A nanobody against acyl carrier protein

Our target was acyl carrier protein, which holds growing acyl chains during biosynthesis. The site was a mostly helical surface, with aromatic and aliphatic side chains among polar and charged ones.

The target sequence: MGLANLTESQTDREPAQNQPAILTGALLAVFAGHSRVMDKIREFIEEQFLIEFDESFPETSDLFKEGVMDSFGYIQLIRFLEKEFDIKFTEQEITGGVMVSLTQIEQAVQRKVAARAS

The starting nanobody: QVQLVETGGGLVQPGGSLRLSCTASGFISLLSSLNWVRQAPGKGLEWLSGILLFMDGPYYADSVKGRFTISRDNAKNTLYLQMNSLQPDDTAVYFCAKGPELNLDIDDPDALDIWGQGTQVTVSS

A model of the two together, with the target as the first chain:
Amino acid sequence: MGLANLTESQTDREPAQNQPAILTGALLAVFAGHSRVMDKIREFIEEQFLIEFDESFPETSDLFKEGVMDSFGYIQLIRFLEKEFDIKFTEQEITGGVMVSLTQIEQAVQRKVAARAS
Amino acid sequence: QVQLVETGGGLVQPGGSLRLSCTASGFISLLSSLNWVRQAPGKGLEWLSGILLFMDGPYYADSVKGRFTISRDNAKNTLYLQMNSLQPDDTAVYFCAKGPELNLDIDDPDALDIWGQGTQVTVSS
């Protein structure tokens, strides 16, 4: 039942304001955004590479070593991520072997999305 | 600026072999591809083979799979095409060409952005 429980008090503003910021709605949107991010990435990978993550093929599996992703699939994944989340990976991030599993890919996207927001 | 120079073309008899070389000068991003494309007399461009520089191995058109082998010598910045079992219909100008970064259409010659001047291969008895 925890839908948009917005208990806000930031409508009152004093001079030299030390009023605490109430971030209930924005915080919930950030958490919901992360959940949708994970869903979209997982769905793309499972559909693109015809796999299903489960106890016999965990989210930490190396998609190259398991033989489910090749160079073209990886490029498709990178282009999907950049378009879907409005981010840009550097050459080092793409070639550095740090995005070879769903877990690593999710972490990389999270970091890039957070950096864009600053 | 990137430049590509092909060498190694020539006349060869049917059933023979030939190795083409493509030497690159200038910087090529690891996110790019290097490719071989040919053009037979009076015909359009035909993509033959390519390699993505930062990743695993080569890709081939069905028409040359098993007869042609692409390879690279990173120390010499040179791409090779080993062509075996050559037949008269392999007669063409052979080009080395670079694809842009993160290009998925490496097998479409119109998507390749930097081209060598080509080397002639003639297969005739």

Numbering is sequential along each chain and follows no antibody scheme. Every structure and effect here was computed by a predictive model, and none was measured.

At the start, the binder's CDR1 loop met target Glu91 and Ile94. CDR2 lay around target Ser71, Phe72 and Tyr74, and CDR3 reached target Phe72, Ile75, Gln76 and Arg79. Each mutant was made from the running best.

Mutant 1. For the binder carrying Phe54Ile and Leu104Glu, predicted association was disfavored relative to the start. Phe54 in CDR2 had rested on target Tyr74, Ile75 and Thr95, and Leu104 in CDR3 on target Phe72, Ile75 and Gln76. The mutant could not be placed reliably. Trimming nonpolar surface from both loops may have cost too much.

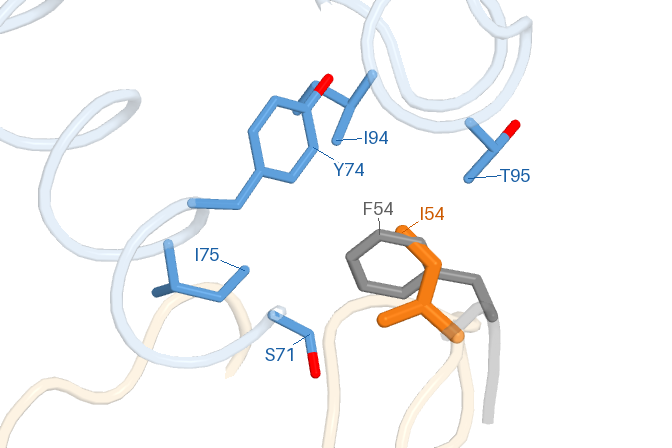
Phe54Ile is shown with the old side chain gray, the new one orange, and target residues, including Tyr74, Ile75 and Thr95, blue. In every panel, a dashed line is a polar contact in that particular model; the text goes by what most predictions agree on, which may be fewer bonds.

Mutant 2. In the Leu31Ile, Phe54Ile and Tyr59Asp variant, modelled recognition was poorer. Leu31 in CDR1 had touched target Glu91 and Ile94, while Tyr59 in CDR2 lay against target Phe72. No dependable arrangement emerged. Losing the rings at binder positions 54 and 59 was a plausible cause, though no mutation could be singled out.

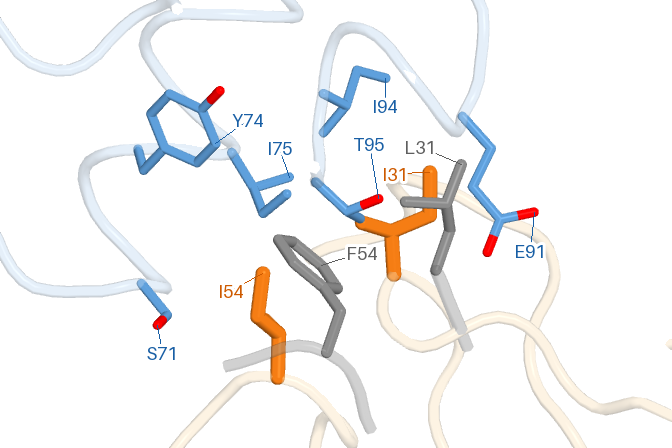
Phe54Ile and Leu31Ile are shown near target Tyr74, Glu91, Ile94 and Thr95.

Mutant 3. Leu104Glu alone had essentially no effect on predicted binding, and it was not kept. The side chain left target Phe72, Ile75 and Gln76 and formed a salt bridge with target Arg79. The charge pairing apparently made up for the lost packing.

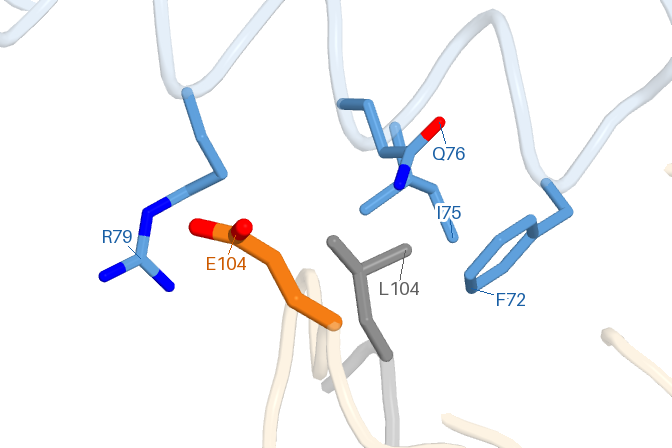
Leu104Glu is shown with target Phe72, Ile75, Gln76 and Arg79.

Mutant 4. With Ser29Leu, Leu30Trp and Leu52Ile, computed association was disfavored. In CDR1, Ser29 had grazed target Glu91, and the Leu30 backbone had hydrogen-bonded to it. Leu52 in CDR2 had sat against target Ser71 and Phe72. Added bulk or altered branching might have spoiled the fit, but the mutant's placement was too uncertain to tell.

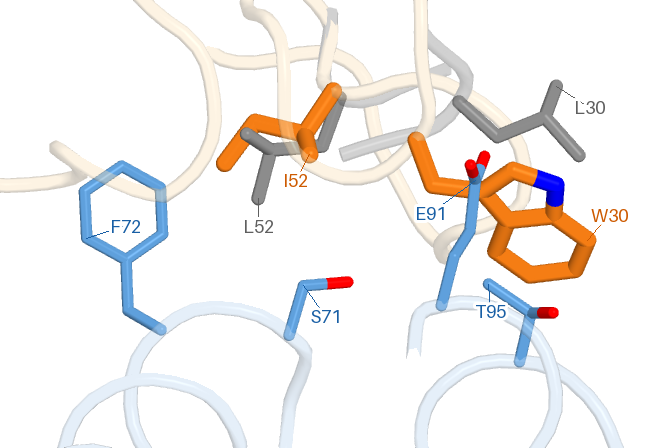
Leu30Trp and Leu52Ile are overlaid on the earlier pose, beside target Ser71, Phe72, Glu91 and Thr95.

Mutant 5. In the Leu31Tyr and Met55Leu variant, predicted recognition was poorer. Binder Leu31 had leaned on target Glu91 and Ile94, and Met55 in CDR2 on target Phe64 and Ser71. Tyrosine may have been too large for its spot, although there was no trustworthy complex to inspect.

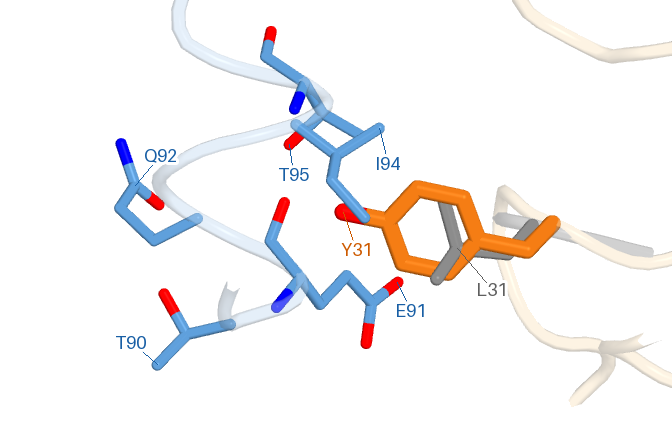
Leu31Tyr is overlaid on the earlier pose, near target Glu91, Ile94 and Thr95.

Mutant 6. Ser29Asp with Leu31Gln weakened predicted binding, and the binder's position was left unresolved. Aspartate would have brought a negative charge toward target Glu91, and glutamine a polar amide toward target Ile94. Either could have accounted for the loss.

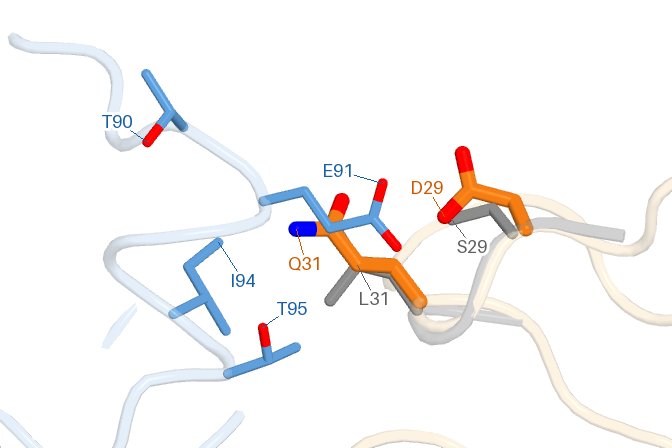
Leu31Gln and Ser29Asp are overlaid on the earlier pose, near target Glu91 and Ile94.

Mutant 7. For the binder carrying Pro58Lys, Leu104Glu and Ile106Phe, predicted association was favored, making it the running best. Glu104 traded leucine's packing for salt bridges with target Arg79 and Lys83. Phe106 in CDR3 took over isoleucine's contact with target Phe72, perhaps benefiting from ring meeting ring. Position 58 in CDR2 had no lasting contact before or after, but neighboring Tyr59 gained a hydrogen bond to target Asp70. Since Leu104Glu alone had been neutral, the gain probably needed at least one companion mutation.

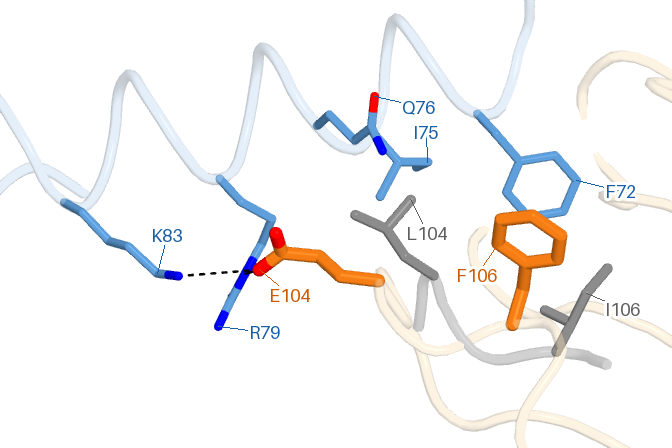
Leu104Glu and Ile106Phe are shown with target Phe72, Arg79 and Lys83.

Mutant 8. In the Glu104Val, Phe106Pro and Asp107Pro variant, modelled recognition was far poorer, with no convincing complex. The mutations removed the charge facing target Arg79 and Lys83 and the ring against target Phe72. Binder Asp107 had made no regular contact, but consecutive prolines could also have distorted CDR3.

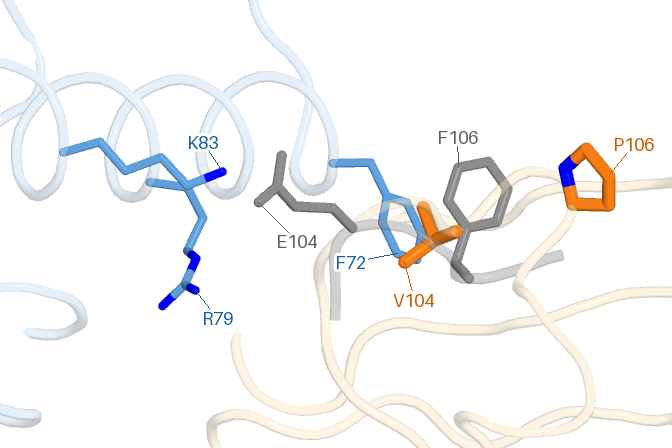
Glu104Val and Phe106Pro are overlaid on the earlier pose, beside target Phe72, Arg79 and Lys83.

Mutant 9. Leu52Tyr, Leu102Ile and Glu104Arg greatly weakened predicted binding. Leu102 in CDR3 had nestled against target Ile75, Arg79 and Ile94, and binder Leu52 against target Ser71, Phe72 and Ile75. The new contacts could not be established. Reshaping those side chains may have hurt, and arginine would likely have been repelled by target Arg79 and Lys83.

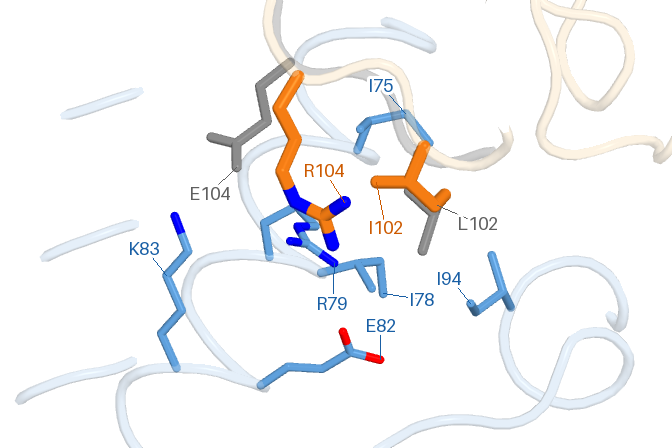
Glu104Arg and Leu102Ile are overlaid on the earlier pose, near target Ile75, Arg79, Lys83 and Ile94.

Mutant 10. With Phe54Ile and Met55Leu, computed association was favored over the running best, and both were carried forward. Ile54 retained the contacts with target Tyr74 and Thr95 and added Ser71, while Leu55 still met target Phe64 and Ser71. The binder's Gly57 backbone gained a hydrogen bond to that serine, and its Leu102 reached target Ile78. Together, the compact side chains may have seated CDR2 better, even though each mutation had appeared in a losing combination.

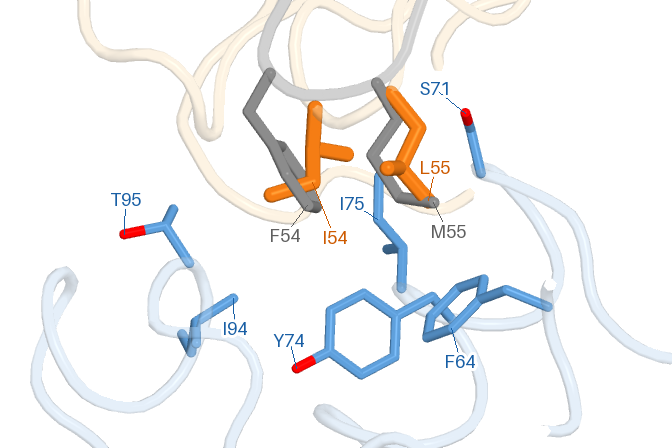
Phe54Ile and Met55Leu are shown with target Phe64, Ser71, Tyr74 and Thr95.

Mutant 11. In the Leu52Tyr, Asp56Leu and Leu102Tyr variant, predicted recognition was far poorer. Asp56 in CDR2 had only brushed target Ser71, whereas both replaced leucines had pressed on target Ile75, with Leu102 also meeting target Ile78, Arg79 and Ile94. Crowding by the tyrosines seemed plausible, but no reliable structure confirmed it.

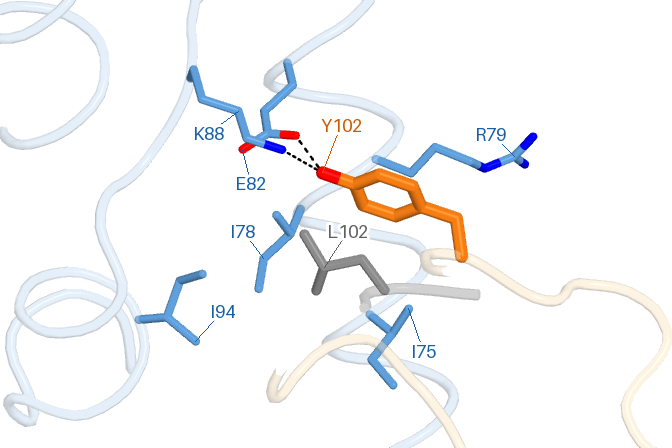
Leu102Tyr is shown among target Ile75, Ile78, Arg79 and Ile94.

Mutant 12. Ser29Asn with Ile54Phe sharply weakened modelled binding. Asn29 turned a faint contact with target Glu91 into a hydrogen bond. However, target Ser71 lost its packing with binder residues 54 and 55 and its hydrogen bond to binder Gly57. This suggested that the restored ring unseated CDR2, although its effect was not isolated.

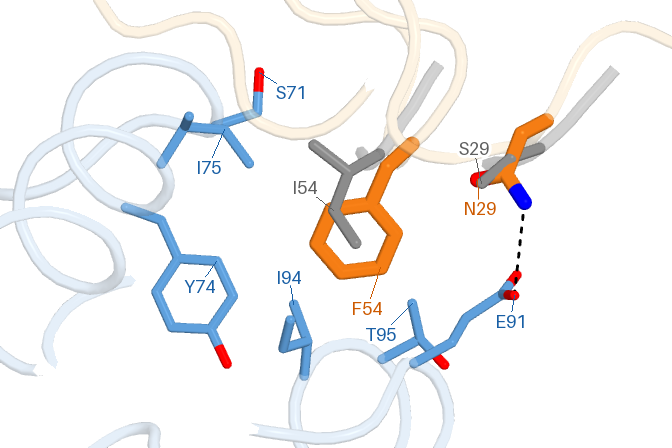
Ile54Phe and Ser29Asn are shown with target Ser71, Tyr74, Glu91 and Thr95.

Mutant 13. For the binder carrying Leu30Lys, predicted association was favored, and this became the running best. Leucine had rested on target Thr95, while lysine only skimmed it and target Glu91. Binder Ile54 also gained contact with target Ile94. Attraction between lysine and the nearby glutamate may have helped, but such light contacts did not fully explain the gain.

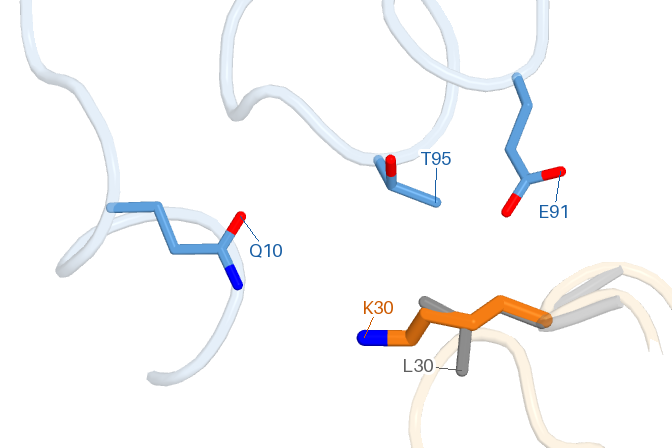
Leu30Lys is shown near target Gln10, Glu91 and Thr95, with the old binder overlaid on the new pose.

Mutant 14. In the Leu52Tyr, Ile54Ala and Leu55Phe variant, computed recognition was far poorer. Tyr52 kept leucine's partners, but Ala54 gave up target Ser71, Tyr74, Ile75 and Ile94. Phe55 shifted from target Phe64 toward Tyr74 and Ile75, and binder Gly57 lost its hydrogen bond. The larger neighbors apparently could not stand in for isoleucine.

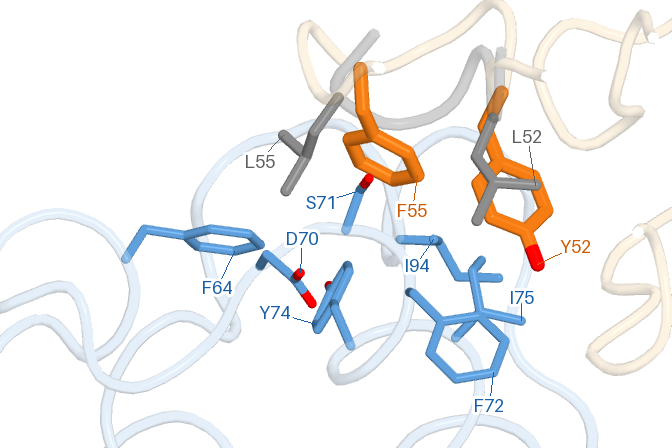
Leu55Phe and Leu52Tyr are shown with target Phe64, Ser71, Phe72, Tyr74 and Ile75.

Mutant 15. Leu55Gly, Glu101Asp and Glu104Ile greatly weakened predicted binding. Shortening Glu101 in CDR3 withdrew a like charge from target Glu91. But Gly55 lost target Phe64, binder Gly57 lost its hydrogen bond, and Ile104 exchanged the salt bridge for packing against target Phe72 and Ile75. Because leucine and glutamate had been on par at position 104, the CDR2 losses seemed the likelier cause.

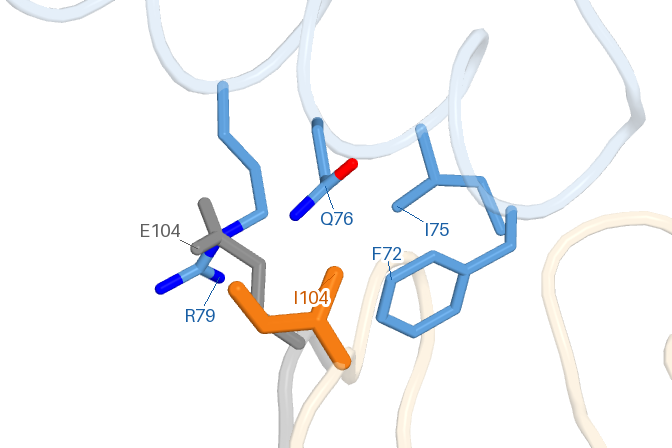
Glu104Ile is shown with target Phe72, Ile75, Gln76 and Arg79.

The overall best was mutant 13, which carried Leu30Lys, Phe54Ile, Met55Leu, Pro58Lys, Leu104Glu and Ile106Phe. Its predicted binding was far better than that of the starting nanobody, and its interface was modelled with confidence.

Its sequence: QVQLVETGGGLVQPGGSLRLSCTASGFISKLSSLNWVRQAPGKGLEWLSGILLILDGKYYADSVKGRFTISRDNAKNTLYLQMNSLQPDDTAVYFCAKGPELNEDFDDPDALDIWGQGTQVTVSS

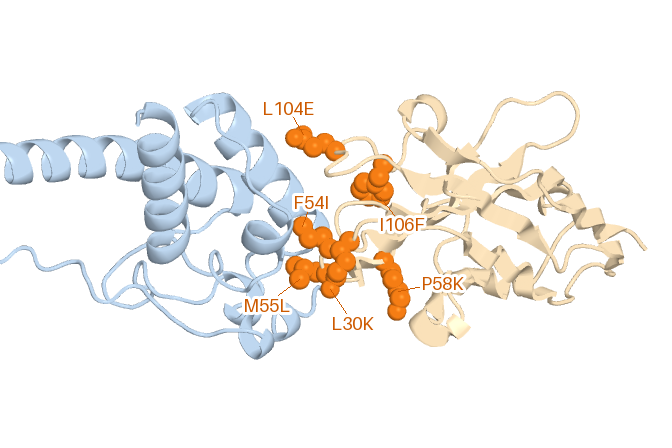
The final complex is shown with the target pale blue, the binder pale orange, and side chains that differ from the start as orange spheres.

So what did this target want? In CDR2, the predictions favored medium-sized aliphatic side chains, with Leu52, Ile54 and Leu55 covering the patch around target Phe64, Ser71, Tyr74 and Ile75. They were supported by hydrogen bonds from the binder's Gly57 backbone to target Ser71 and from its Tyr59 to target Asp70.

In CDR3, they favored Leu102 among the target's isoleucines, aromatic Phe106 against target Phe72, and acidic Glu104 beside target Arg79, though that glutamate brought no gain alone. In CDR1, they favored Leu31 against target Ile94 and Lys30 near target Glu91, the only improvement traced to a single mutation.

The predictions disfavored combinations that put tyrosine at binder positions 31, 52 or 102, tiny residues at 54 or 55, or prolines at 106 and 107, as well as those adding like charges near target Arg79 or Glu91. Since those mutations came in groups, the warnings apply more firmly to the combinations than to any one residue.